The target is nicotinamide-nucleotide amidohydrolase PncC.

Target sequence: MLQQCCQLLENLQLKVAFIESASSGYLTSQFSIHKNSGADILLGGLVSYDPSIKVSILNINPKLIETYTAESPQVTEEMCKLGQTLFQQADLIVSCTGLLKSGGSETPEKPVGTFFICISYQERIYHYHYFLSGHPEQKLRTLTQKVSDAVVALLTSTTHTASP

Starting binder sequence: NPKEPLSPEEEKEFEKQYKKFKKQMKNGEDPQVVGFVIPKNPSPEEEKRQNAQFRIDDKIIKAYRAQ

Computed backbone of the complex, before any changes:
Amino acid sequence: MLQQCCQLLENLQLKVAFIESASSGYLTSQFSIHKNSGADILLGGLVSYDPSIKVSILNINPKLIETYTAESPQVTEEMCKLGQTLFQQADLIVSCTGLLKSGGSETPEKPVGTFFICISYQERIYHYHYFLSGHPEQKLRTLTQKVSDAVVALLTSTTHTASP
Amino acid sequence: NPKEPLSPEEEKEFEKQYKKFKKQMKNGEDPQVVGFVIPKNPSPEEEKRQNAQFRIDDKIIKAYRAQ
Repeated sequence: MLQQCCQLLENLQLKVAFIESASSGYLTSQFSIHKNSGADILLGGLVSYDPSIKVSILNINPKLIETYTAESPQVTEEMCKLGQTLFQQADLIVSCTGLLKSGGSETPEKPVGTFFICISYQERIYHYHYFLSGHPEQKLRTLTQKVSDAVVALLTSTTHTASP
Repeated sequence: NPKEPLSPEEEKEFEKQYKKFKKQMKNGEDPQVVGFVIPKNPSPEEEKRQNAQFRIDDKIIKAYRAQ
């Protein structure tokens, strides 16, 4: 699916950029590996791992992080919106927060394996909330598959361009 | 507000979504809690619905872990 996703982006001449927290550049890396060499689909990404990077580089309002925590759909959405300012040429922005490993900030509502994804495409923001299992690398492989499936579904959907 | 209680209509929606989530977990699937689409500049009504969905999602996870 990832290679299919990359091929579809290439055929449509679309550019993607990533704003990653818990995934630590894994999504960006996987797209780089599986795209055709020379394909102009990947602009780059920002690894906003520490909350301070979300504030200093992305200009996220610190009050949003105080209210919802850094691992939240609200912060992930804002990362996506502000990522568009950072990557103005991107047709899609993919943002990610979540909890990869135990011993961090997990809560009953946000246990280890919780991932929030936002995808900005054509003036819409799509929210995805996953509860993934397995060891950390397996979670990231599964997350990559979920993101690839989501992008393919968006790019093959006709809801935003519906004709009579 | 993440702590705001759900309305009766939102509680019905929670029950529906929670049933689907439990089915996916029982089948050994990696469930997606319900996806949601908004415009980049949502109306107050769209934003209210989005925020309610986030509270429903939180309740689903919390309820599942409490079983």

All structures and outcomes here come from computational predictions rather than measurements.

The first candidate carries I61L. Once this mutation is made, the binder is predicted to grip the target more loosely than the starting design does. I61, in the binder's second helix, rests against the target's E109 and P111. With leucine, the binder cannot be placed reliably, so the contacts offer no explanation. We keep the starting design.

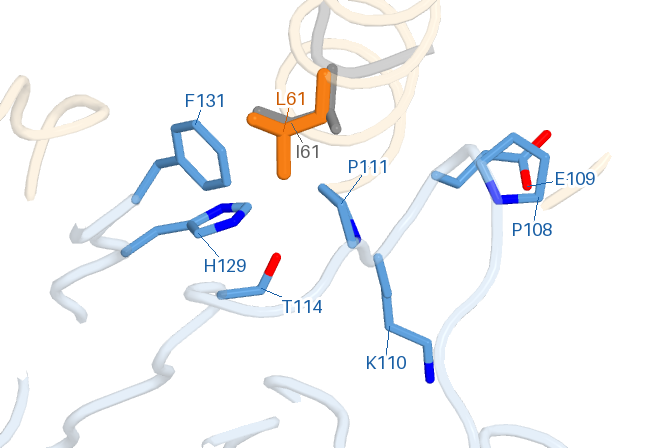
I61L near target E109, P111 and F131, with the old side chain gray, the new one orange and target residues blue. Dashes in these pictures mark polar contacts in a single prediction; a bond that most other predictions lack is treated as absent in the text.

After K62R, the binder is expected to bind about as before. K62, also in the second helix, forms a salt bridge with target E109. Arginine still lies against E109 but loses that bridge, which suggests that this charge pair contributes little. K62 stays.

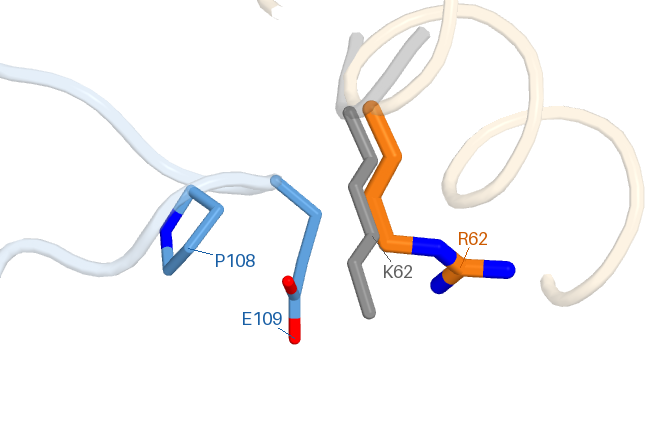
K62R beside target P108 and E109.

In the binder's first helix, F21Q lowers predicted binding. F21 only grazes target F131, and the glutamine candidate has no dependable bound structure. The ring may help hold the binder's own fold together, a job that suits a polar amide poorly, but the contacts cannot confirm this. We retain F21.

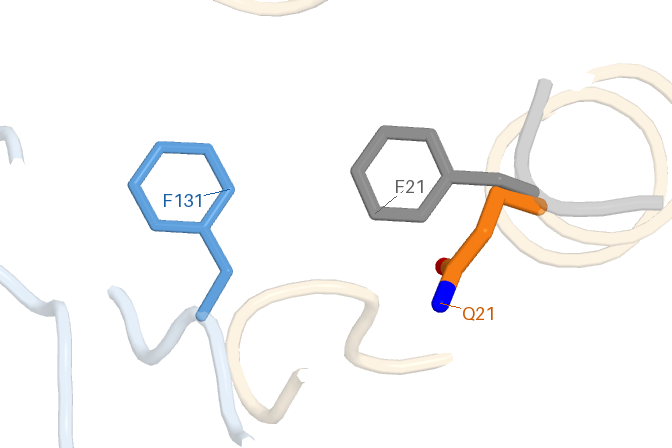
F21Q, overlaid on the earlier design's pose, with target F131.

With Q50R in the second helix, the binder is expected to grip far more tightly than the starting design. Q50 hydrogen bonds to target E77 and H127. Arginine instead lies against E77 and forms a salt bridge with it. Pairing a long, positive side chain with this acid appears to outweigh both the lost hydrogen bonds and the nearby positive charge of target K81. This becomes the best design so far.

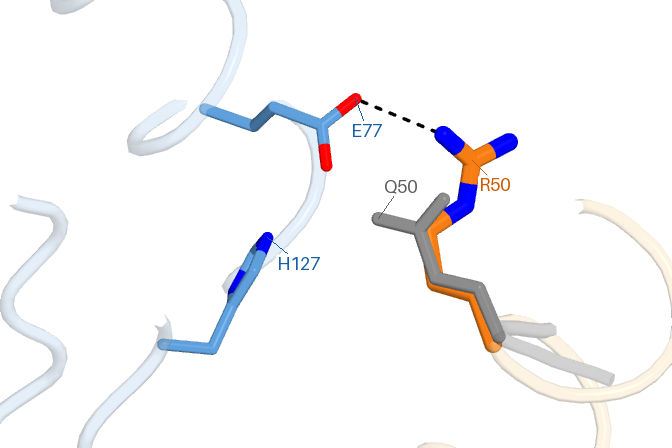
Q50R with target E77 and H127.

After F36L and I38D together, the binder is predicted to bind more loosely. Both positions lie in the binder's strand, which pairs with a target strand through backbone hydrogen bonds, position 36 to H127 and position 38 to I125. These bonds survive, and leucine still touches H127. D38, however, brings a negative charge close to target E77. Repulsion is a plausible cause, though loss of the F36 ring may also matter. Neither mutation is kept.

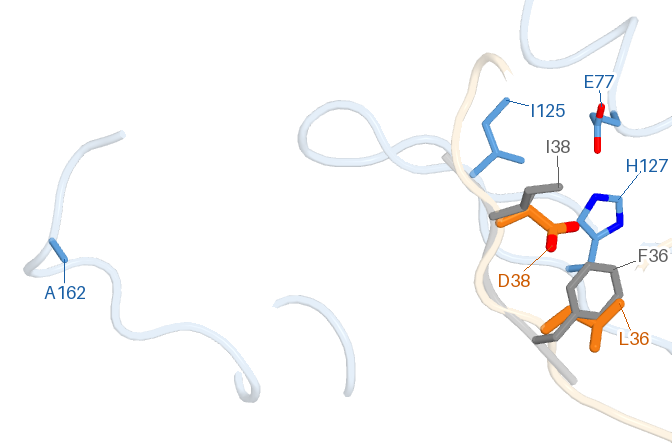
F36L and I38D near target E77, I125 and H127.

Made now alongside R50, I61L lowers computed binding. Leucine keeps the contact with target E109 but trades P111 for F131. The binder also gains contacts elsewhere, including a backbone hydrogen bond from its P31 to target F131, yet these do not compensate. Leucine branches farther from the backbone than isoleucine and may fit less well beside P111. We set it aside.

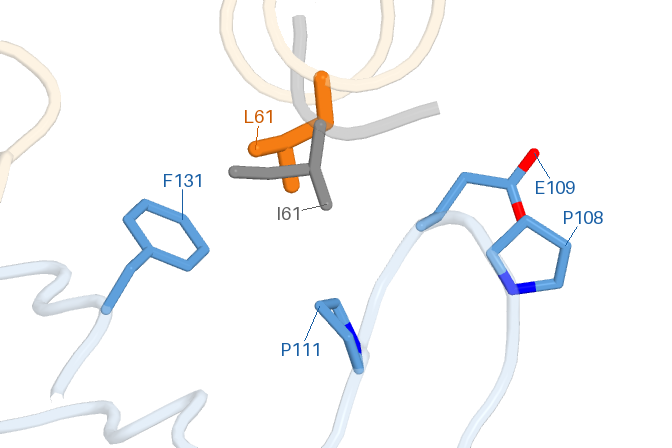
I61L among target P108, E109, P111 and F131.

Once V33S and I38R are made in the strand, the modelled grip is far looser than that of the best design so far. Binder V33 lies against target H129 and bonds to its backbone, while I38 pairs with target I125. The candidate yields no trustworthy complex, so we cannot trace the loss or divide it between the mutations. Both are dropped.

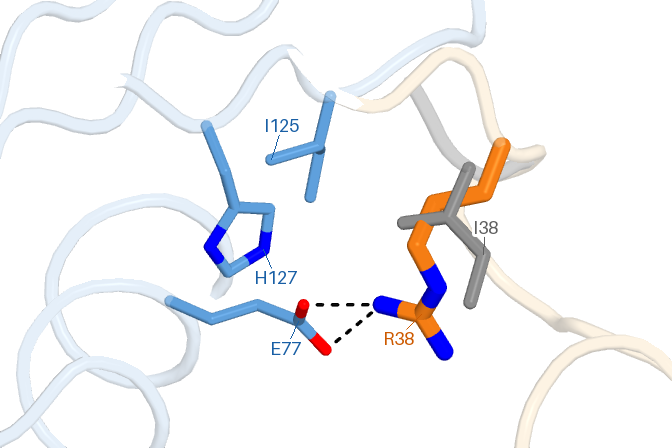
I38R near target E77, I125 and H127.

After R50H, the binder is predicted to bind far more loosely. The mutation removes the arginine that pairs with target E77, and the bound arrangement becomes uncertain. Histidine is shorter and mostly uncharged at neutral pH. Since glutamine also does much worse than arginine, this position probably needs positive charge, reach or both. R50 stays.

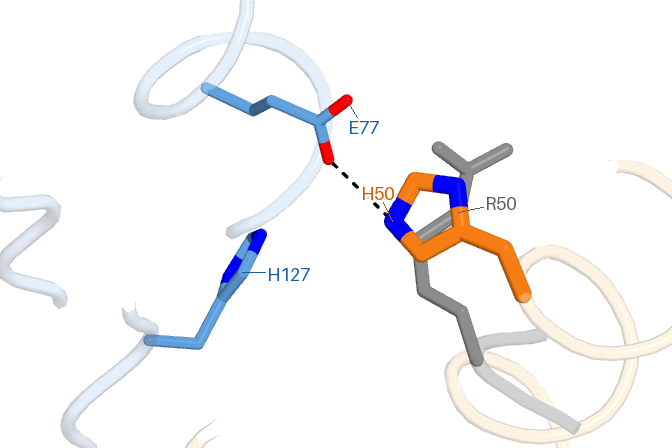
R50H with target E77 and H127.

On its own, I38W lowers predicted binding. Tryptophan preserves the backbone bond to target I125, and elsewhere binder P2 gains a contact with target T67. Neither observation explains the decline. The large ring may be harder to accommodate than isoleucine, whose branched shape suits a strand. We keep I38.

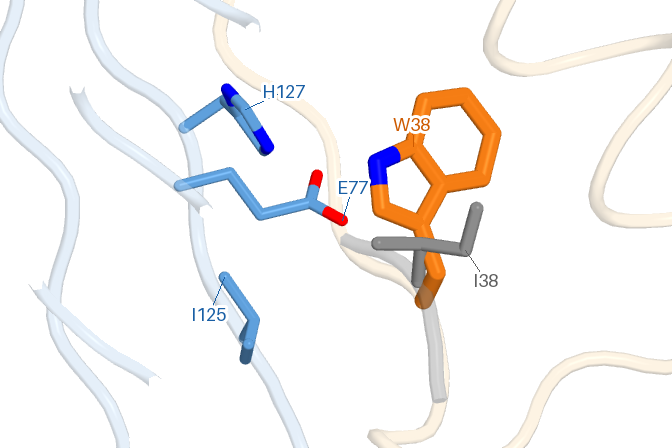
I38W beside target E77, I125 and H127.

With D57K in the second helix, the expected grip is about as tight as that of the best design so far. Aspartate only brushes target H129, whereas the longer lysine settles against it. Binder P31 and V33 also gain contacts with target F131. The position seems to tolerate either charge, and the added contacts bring no clear benefit. D57 remains.

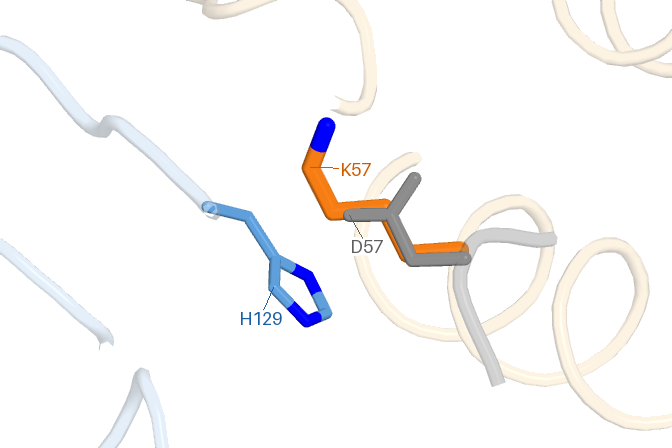
D57K next to target H129.

After K40H and I61M, the binder is predicted to bind more tightly. In the loop following the binder's strand, histidine keeps lysine's hydrogen bonds to target S120 and E123 and its packing against E123 and I125. It adds contact with R124 and a backbone hydrogen bond to K81. Methionine, flexible and unbranched, reaches target F131 while holding both E109 and P111, which leucine does not manage.

Elsewhere, binder D30 and P31 gain backbone hydrogen bonds to target K146 and F131 respectively, while binder R65 loses its bond to target P108. Either mutation, or both, could account for the gain, and we carry the pair forward.

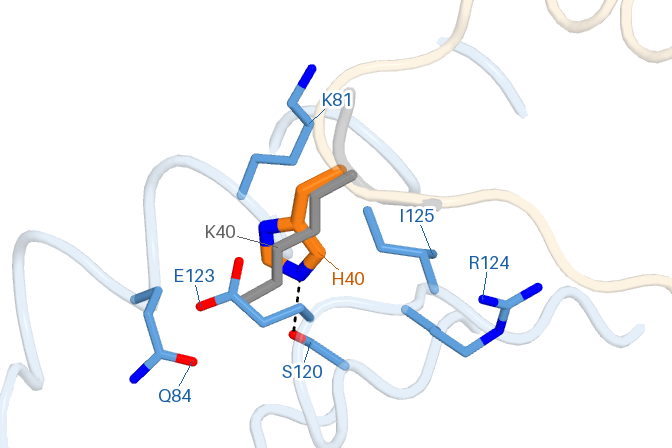
K40H among target K81, S120, E123, R124 and I125.

In the binder's strand, V34S greatly raises computed binding. Valine makes only glancing contact with target H127, Y128 and H129, but with serine a backbone hydrogen bond forms to H129. Because this bond joins the two main chains, the smaller side chain may help by letting the strands draw closer. Binder D30 also gains a hydrogen bond to the backbone of target S133, binder P31 settles against target F131, and binder D57 bonds to target H129. This is the new best design so far.

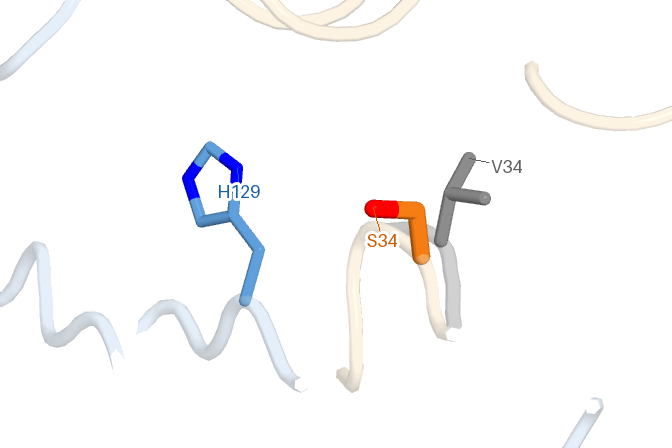
V34S with target H129.

Once Q32S and F54D are made, the predicted grip is far looser. In the loop before the binder's strand, serine touches target Y130 just as glutamine does. F54, in the second helix, lies against target P73, Q74 and H127; aspartate keeps P73 and hydrogen bonds to Q74, but leaves H127. Binder F21 also loses target F131, and binder D30 loses its bonds to target S133. An acid may be unwelcome beside the helix bearing target E77, although Q32S could share responsibility. We discard both.

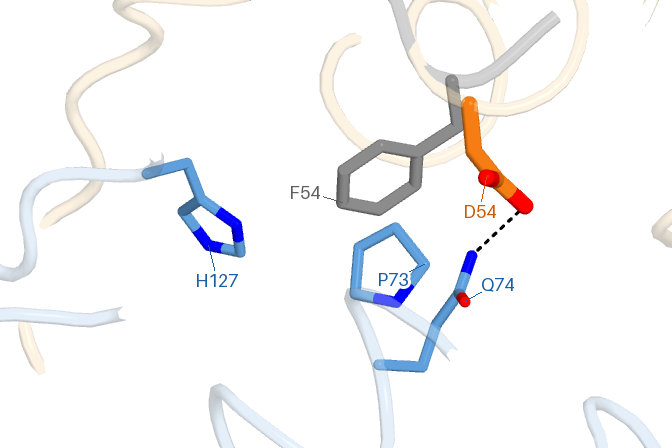
F54D near target P73, Q74 and H127.

After F21A and F54I, the binder is expected to bind more loosely. In the best design so far, binder F21 and M25 both rest on target F131. Alanine makes no lasting target contact, and the M25 contact disappears too. Isoleucine at 54 keeps target P73 and Q74 but loses H127. Reduced hydrophobic cover for F131 is a reasonable explanation, consistent with F21Q, though the two mutations are not separated here. Neither is retained.

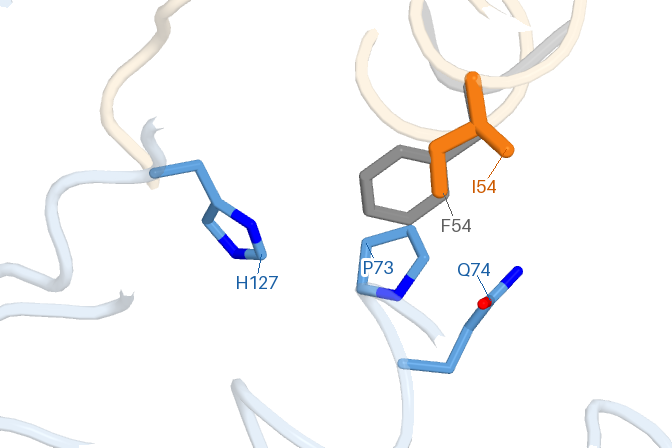
F54I beside target P73, Q74 and H127.

Made alone, F54S keeps predicted binding about steady. Serine gives up target H127 and scarcely reaches P73 and Q74. Meanwhile, binder I38 and R50 gain packing against target I125 and Q74 respectively, binder N51 hydrogen bonds to target Y68, and R50 no longer sits close to target K81. These adjustments may offset the missing ring. Loss of that ring alone therefore seems unlikely to explain the two preceding results. With no clear gain, F54 stays.

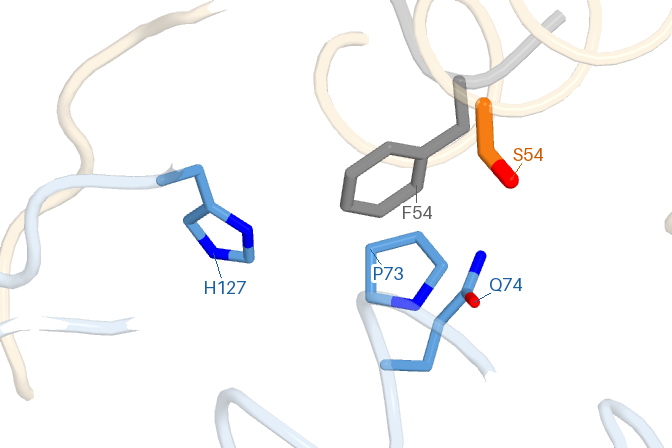
F54S with target P73, Q74 and H127.

With V33S alone, the binder is expected to grip far more loosely than the best design so far. Serine keeps the backbone bond to target H129 but loses valine's packing against it. Neighboring binder S34 loses its own backbone bond to H129, and binder Y64 parts from target F131. Valine's branched, nonpolar side chain probably steadies this end of the strand pairing. This mutation might also suffice to explain the earlier result with I38R. We keep V33.

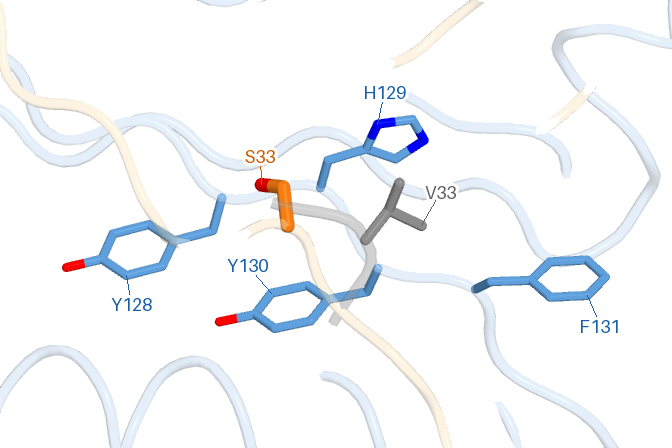
V33S near target Y128, H129, Y130 and F131.

The best design overall carries V34S, K40H, Q50R and I61M. It has a confidently modelled interface and is predicted to bind far more tightly than the starting design.

Final binder sequence: NPKEPLSPEEEKEFEKQYKKFKKQMKNGEDPQVSGFVIPHNPSPEEEKRRNAQFRIDDKIMKAYRAQ

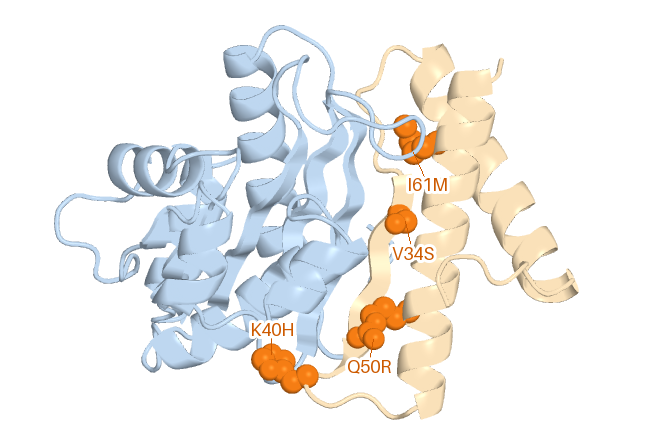
The final complex, with the target pale blue, the binder pale orange and side chains that differ from the start as orange spheres.

Against PncC, the predictions favor a binder whose residues 31 to 40 run along target E123 to F131, joined by backbone hydrogen bonds. Within that stretch, they favor a branched, nonpolar valine at 33, a small serine at 34 and isoleucine at 38. Note that the same valine-to-serine change has opposite effects at 33 and 34, so each position must be judged in its own surroundings.

In the binder's helices, the clearest preference is for a long, positive arginine at 50, facing target E77. Hydrophobic side chains around target F131, particularly binder F21, also appear useful. Methionine at 61 and histidine at 40 are favored as a pair. There is more freedom at 54, 57 and 62, which accept serine, lysine and arginine respectively.

The predictions argue against serine at 33, glutamine at 21, glutamine or histidine at 50, bulky tryptophan at 38 and leucine at 61. They also disfavor acids at 38 and 54, though that evidence comes only from paired mutations.